Researcher: The target is a PRD domain-containing protein: MLSKRIELMYASQQMDSQTYEQLPSLLEDIEQKLGVKLEDDNAGAFVTHLIKAIQRTKEGRAIVEDPTVIELTKEKRKLFDWGMDCLRPYTSDPQTIEGEVVYLVAYFEMILGEEFTC

The starting minibinder is: NRRIRRRLRKMSKQIRKLRRKFRRRFKNNKRKNLFYDIFFNLEETELQDVLLEFFAGVEEGEEIEEELEELEEEELRELFRQLFKVEEED

Structure prediction before any mutation:
């Protein structure tokens, strides 16, 4: 199911071949960090966003976010660091991707299924 | 918009179930508002993905899957708003 989503996105040119080849290892790393298996039912939307975030990052057009929102997101420090790890290989300037990481952290929280508490 | 609300009325049972689920999951309004703001600003196709996943996890959510897939952007945005608004506004 998740593999079908990835194949459809590749076939529709939403990622380059580098990203396509790297994605399975990246998702496996995320699974290990979160302690949750990623499936289409719990992570389909996340994987779609991640692919687009990688491509935006490679093209120098990462989402920009309000600094206050970024600082609030950093309160989930471990999740924030994991989001940075996902995108850091695709940029030479890590400060430019913090807006993207805000989204990744929100998806991590959705996948973990825990109560959204501090 | 009254037209959009009428269309979403077909989903009212599933919307109520999902609102109840979110109430239990979001004990902190600060985090709920942040979550709402982040996902509300997704572009249309990604918001549709998120909504499909939300409803896939709700009892009888599959009954509205085809209707949800046919919603236009304005309707998806209103559906997302209804999921996060406080109960007394129903």
């Amino acid at each position: 199911m998740l593999s079908k989503r990835i194949e459809l996105m590749y076939a529709s040119q939403q990622m380059d071949s580098q990203t396509y080849e790297q994605l399975p290892s990246l998702l496996e790393d995320i699974e290990q960090k979160l302690g949750v298996k990623l499936e289409d039912d719990n992570a389909g939307a996340f994987v779609t966003h991640l692919i687009k975030a990688i491509q935006r990052t490679k093209e120098g057009r990462a989402i920009v976010e309000d600094p206050t929102v970024i600082e609030l997101t950093k309160e989930k420090r471990k999740l924030f660091d994991w989001g940075m790890d996902c995108l850091r290989p695709y940029t030479s300037d890590p400060q430019t991707i913090e807006g993207e990481v805000v989204y990744l952290v929100a998806y991590f929280e959705m996948i973990l299924g825990e109560e959204f508490t501090c | 918009n009254r037209r959009i609300r009428r269309r979403l009325r077909k989903m009212s049972k599933q919307i109520r179930k999902l609102r109840r689920k979110f109430r239990r999951r979001f004990k902190n309004n600060k985090r709920k508002n942040l979550f709402y703001d982040i996902f509300f600003n997704l572009e249309e196709t990604e918001l549709q993905d998120v909504l499909l996943e939300f409803f896939a996890g709700v009892e009888e959510g599959e009954e509205i899957e085809e209707e949800l897939e046919e919603l236009e952007e304005e309707e998806l945005r209103e559906l997302f708003r209804q999921l996060f608004k406080v109960e007394e506004e129903d």

Modeller: All structures and binding outcomes here are computed, not measured.

Researcher: The first trial is V50L, in binder helix 3, where valine rests against target Y107. Does it enhance predicted binding?

Modeller: Yes, it does, and the variant becomes the current lead. Leucine meets target A45 instead, so its extra reach may suit this spot.

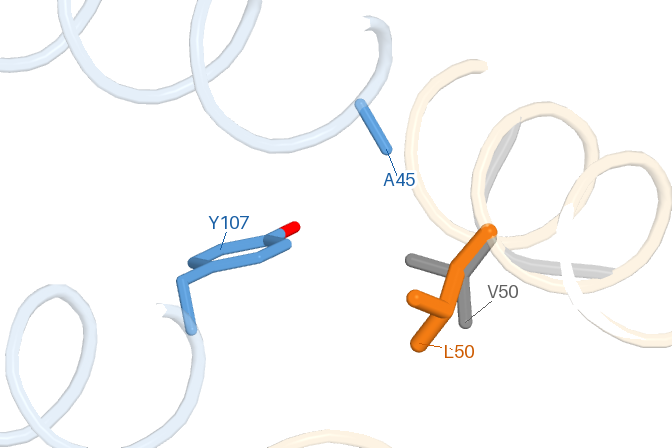
V50L near target A45 and Y107, with the old side chain gray, the new orange and target residues blue. Dashes in these pictures mark polar contacts in a single prediction; a bond that most other predictions lack is treated as absent in the text.

Researcher: In helix 2, F35 touches target A106, E109 and M110, while D37 has no steady partner. F35L with D37K would impair predicted recognition: true?

Modeller: Not true; modelled recognition improves, and both join V50L in the current lead. L35 keeps target A106 and E109, and K37 reaches V69. A positive charge may suit this acidic neighbourhood, but neither substitution can be credited alone.

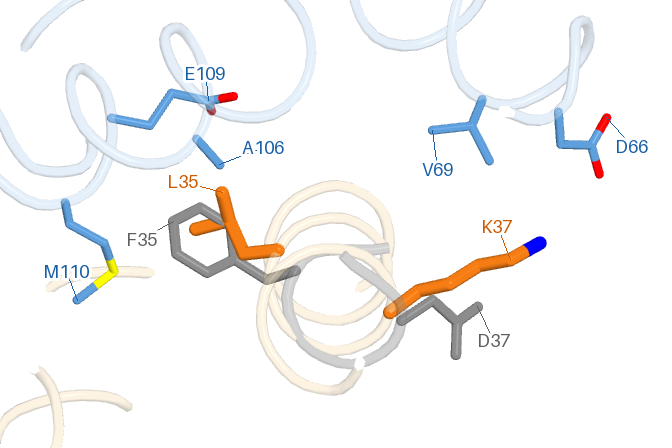
F35L and D37K with target D66, V69, A106, E109 and M110.

Researcher: I38, in helix 2, contacts target V69, V102, Y103 and A106; E46, in helix 3, hydrogen-bonds to target H49. How does I38V with E46D stack up against the current lead?

Modeller: Roughly level in predicted binding, so neither is kept. The smaller valine loses target V69, while aspartate retains H49 and adds a salt bridge to K52.

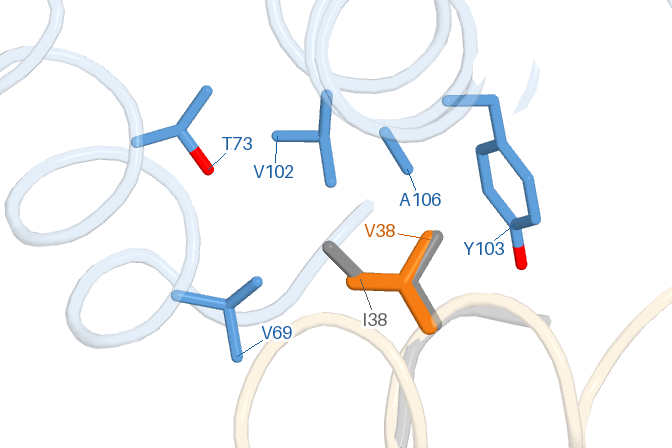
I38V with target V69, V102, Y103 and A106.

Researcher: F22, in helix 1, lies against target M110, and L35 against target A106 and E109. True or false: F22V with L35A strengthens binding.

Modeller: False; predicted binding gets weaker. Neither shortened side chain keeps a steady target contact. Lost hydrophobic packing is the likely cause, though each substitution's share is unknown.

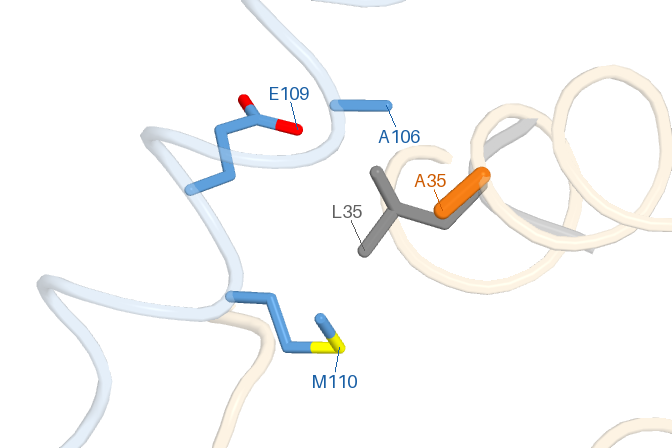
L35A with target A106, E109 and M110.

Researcher: With E46D alone, changing the glutamate that engages target H49, does the variant bind more tightly than the current lead?

Modeller: No, predicted binding is essentially unchanged. The hydrogen bond survives and the salt bridge to target K52 appears again, suggesting that either acid serves.

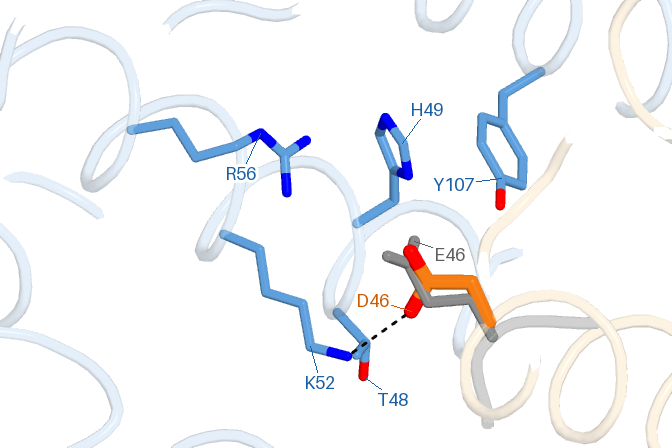
E46D with target H49 and K52.

Researcher: Binder loop residue N28 hydrogen-bonds through its backbone to target E114. Does N28S enhance binding?

Modeller: No, modelled binding is unaltered. Serine only grazes target E114, so that bond appears dispensable.

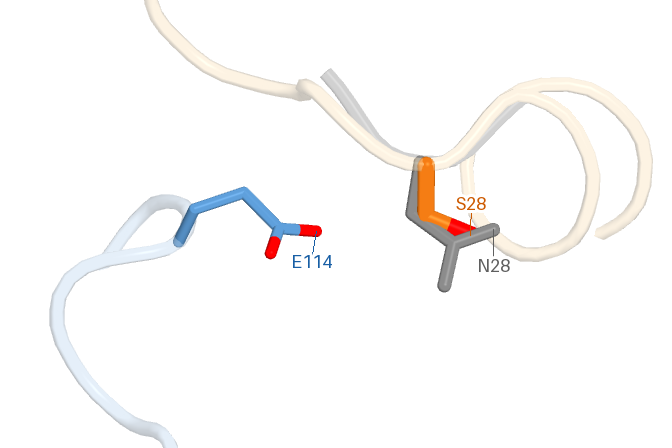
N28S beside target E114.

Researcher: In the loop after binder helix 2, L42 leans on target Y103 and E43 just brushes target K52. Would L42Y with E43L impair recognition?

Modeller: Yes, predicted recognition is severely impaired. No reliable bound arrangement emerges, so there are no new contacts to explain the loss.

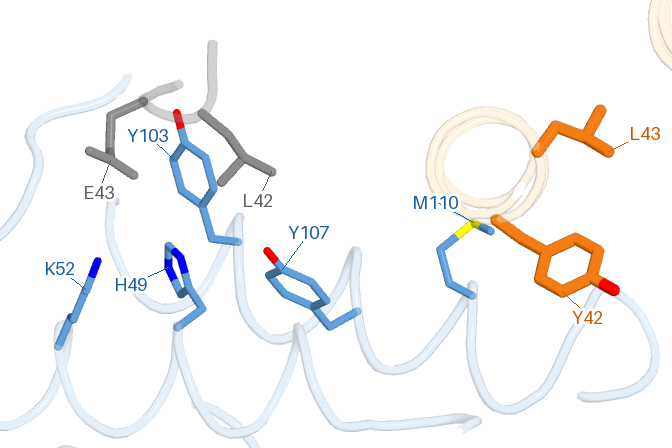
L42Y and E43L laid onto the earlier design's pose, near target K52 and Y103.

Researcher: E53, in helix 3, touches target D41 and N42 and hydrogen-bonds to the target backbone at G44 and A45. How does E53Q compare with the current lead?

Modeller: About level in the predictions. Glutamine keeps those contacts and adds a bond to the backbone of target N42. Hydrogen bonding probably matters more here than charge.

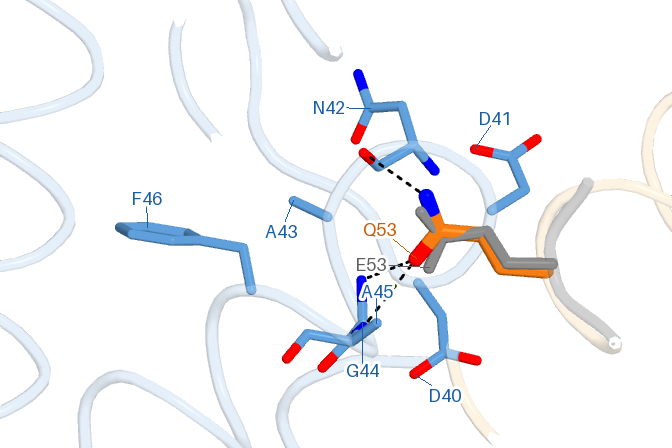
E53Q with target D41, N42, G44 and A45.

Researcher: R25, in helix 1, bonds to the target backbone at M110, I111 and E114 and touches G113. I38 sits in the target patch that includes V69. True or false: R25V with I38V strengthens binding.

Modeller: False; computed binding is essentially unchanged. V38 again loses target V69. V25 gives up the bonds to target M110 and I111 but keeps G113 and the backbone-to-backbone bond with E114, which needs no arginine side chain.

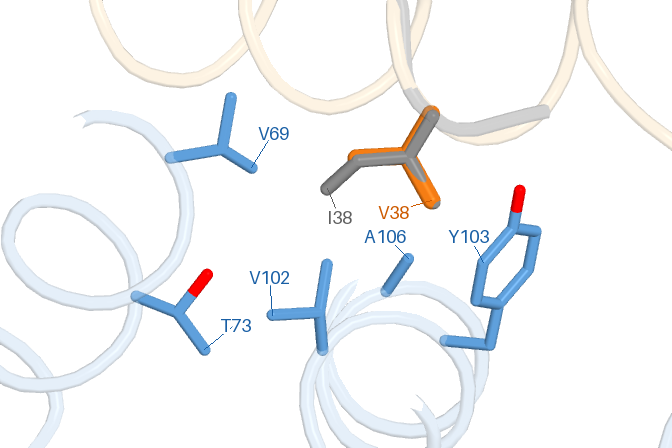
I38V among target V69, V102, Y103 and A106.

Researcher: E43I alone replaces the loop glutamate that scarcely reaches target K52. Does this variant bind more tightly than the current lead?

Modeller: No; predicted binding is far weaker, and the binder cannot be placed reliably. That faint contact doesn't explain it. Glutamate might support the loop's shape or provide longer-range attraction.

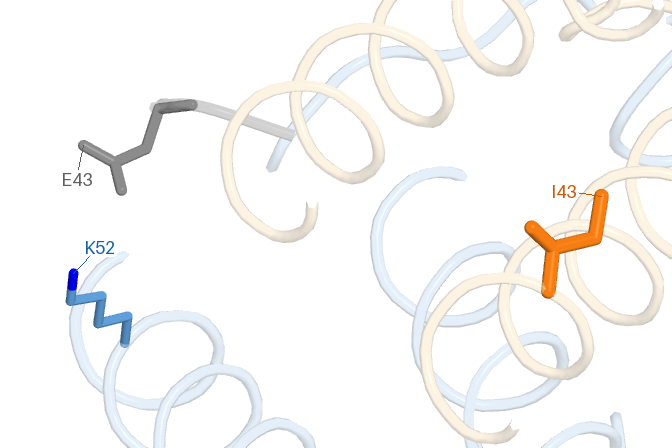
E43I laid onto the earlier design's pose, beside target K52.

Researcher: N41, at the end of binder helix 2, skims target Y103. Does N41G enhance binding?

Modeller: No, expected binding is unaltered. Glycine's contact is similarly marginal, suggesting that the side chain contributes little.

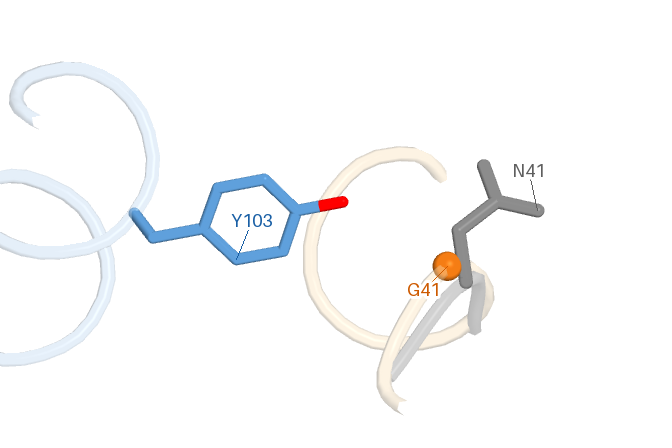
N41G beside target Y103.

Researcher: I38V with E53Q changes the binder residues facing target V69 and the target backbone at G44 and A45. This would impair recognition: true?

Modeller: Not true; predicted recognition stays steady. Valine loses target V69 and glutamine adds its bond to target N42, as before. Both conservative substitutions seem tolerated.

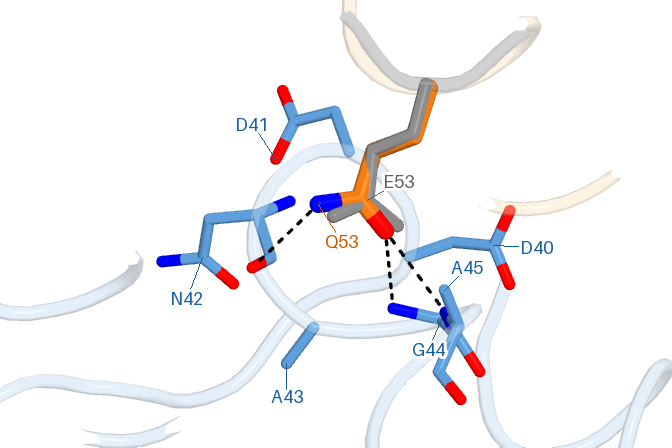
E53Q alongside target D41, N42, G44 and A45.

Researcher: R31, in helix 2, forms salt bridges with target E75 and E109, bonds to the L72 backbone and touches K76. I38 covers the target's hydrophobic patch. How does R31Q with I38R stack up against the current lead?

Modeller: Far behind it in predicted binding. Q31 hardly reaches target E109. R38 gains a salt bridge there but loses target V69 and Y103. Removing R31's interactions and putting charge on a nonpolar surface could both contribute.

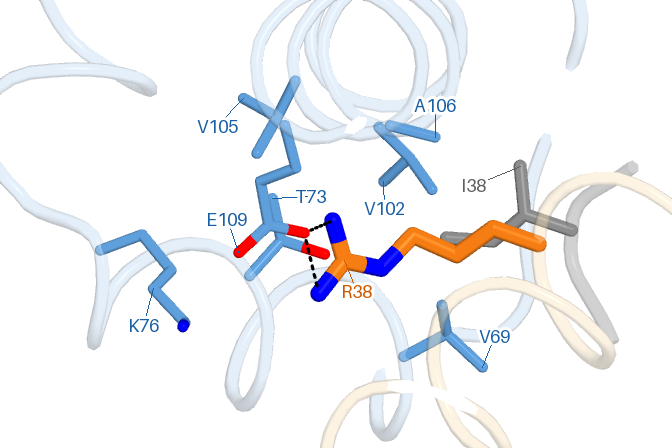
I38R with target V69, V102, A106 and E109.

Researcher: L42 rests on target Y103, and F84, in helix 5, only grazes target M110. True or false: L42F with F84Y strengthens binding.

Modeller: False; modelled binding gets much weaker. F42 touches target Y103 and Y107, while Y84 remains peripheral. Binder L50 loses target A45, so the larger ring at 42 may disturb neighbouring packing, though its effect isn't isolated.

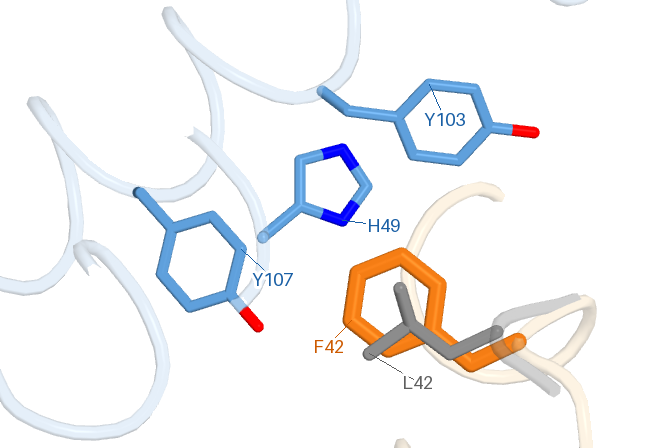
L42F with target H49, Y103 and Y107.

Researcher: R25F with L42V replaces the arginine bonded to the target backbone and the leucine on target Y103. Is binding tighter than the current lead's?

Modeller: No; it is predicted to be far weaker. F25 lies against target M110, G113 and T117 without the hydrogen bonds, and binder K27 loses its bond to target E114. V42 still touches target Y103. Lost polar contacts, a poorer fit for valine, or both may be responsible.

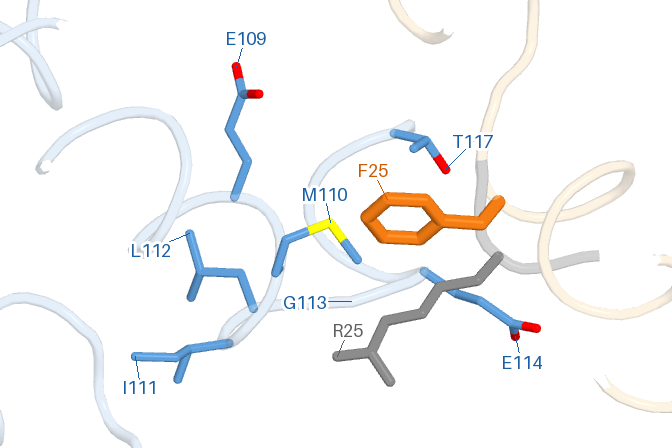
R25F with target M110, G113, E114 and T117.

Researcher: Binder loop residue F26 nestles against target E109, M110 and G113. Does F26S enhance binding?

Modeller: No, it reduces predicted binding. Serine merely brushes target F116, and binder R25 and K27 lose their bonds to target E114. The ring probably both supplies packing and positions the loop.

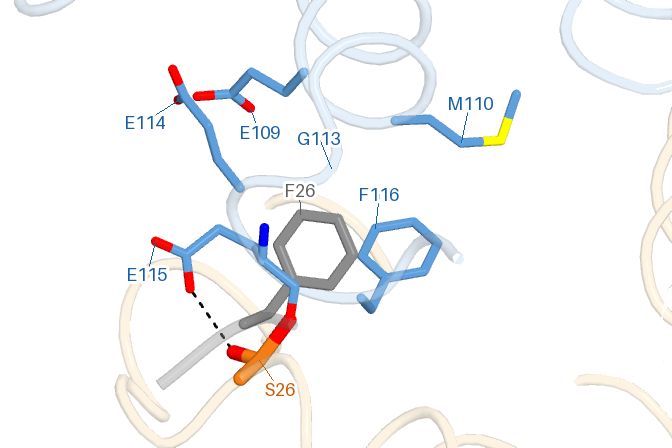
F26S with target E109, M110, G113 and F116.

Researcher: R25 bonds to the target backbone around M110, and E53 does so at target G44 and A45. Would R25A with E53W impair recognition?

Modeller: Yes, modelled recognition suffers. A25 shifts to target E115 and F116. W53 bonds to the backbone of target D41 and touches N42, M110 and I111. These contacts apparently fail to replace the original hydrogen bonds, though either substitution could be responsible.

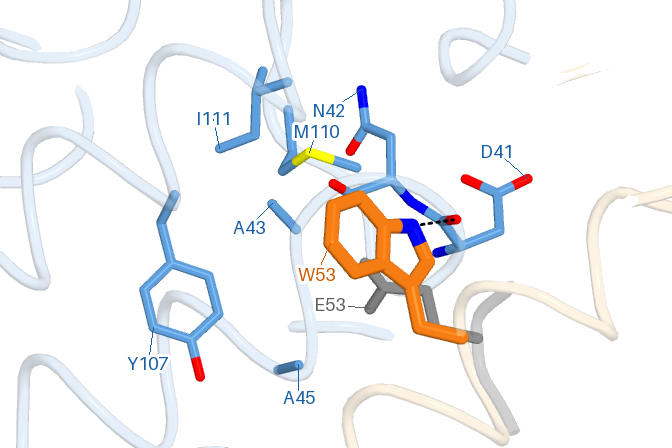
E53W with target D41, N42, M110 and I111.

Researcher: L42 contacts target Y103, while D49, in helix 3, forms a salt bridge with target R5 and touches A45. How does L42Y with D49M compare with the current lead?

Modeller: Far behind in predicted binding. Y42 adds hydrogen bonds to target H49 and Y107, but M49 trades its old partners for target T48, and binder R31 loses target L72 and E75. Lost salt bridges or crowding by tyrosine may outweigh the gains.

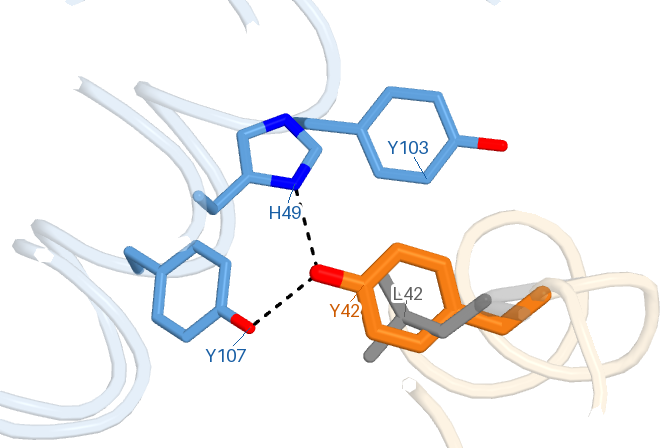
L42Y with target H49, Y103 and Y107.

Researcher: Which design is best overall?

Modeller: The one carrying V50L, F35L and D37K, predicted to bind far better than the start: NRRIRRRLRKMSKQIRKLRRKFRRRFKNNKRKNLLYKIFFNLEETELQDLLLEFFAGVEEGEEIEEELEELEEEELRELFRQLFKVEEED

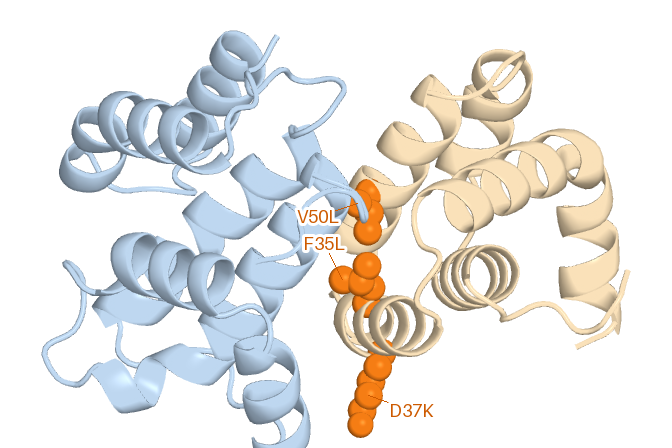
The final complex, with the target pale blue, the binder pale orange and side chains changed from the start as orange spheres.

Researcher: What does this target want from a binder?

Modeller: The predictions favor a hydrophobic core, with binder L35, I38, F39 and L42 covering target V69, V102, Y103, A106 and Y107. Binder F22, F26 and F54 gather around target M110, and leucine beats valine at binder position 50, beside target A45.

Around that core, they favor keeping the polar links: R31 to target E75 and E109, D49 to target R5, either acid at 46 for target H49, and glutamate or glutamine at 53 for the target backbone. Valine is tolerated at binder positions 25 and 38.

They disfavor serine at binder position 26 and, strongly, isoleucine at 43. Paired substitutions also argue, less conclusively, against replacing L42, shrinking F22 and L35 together, or combining R31Q with a charge at 38.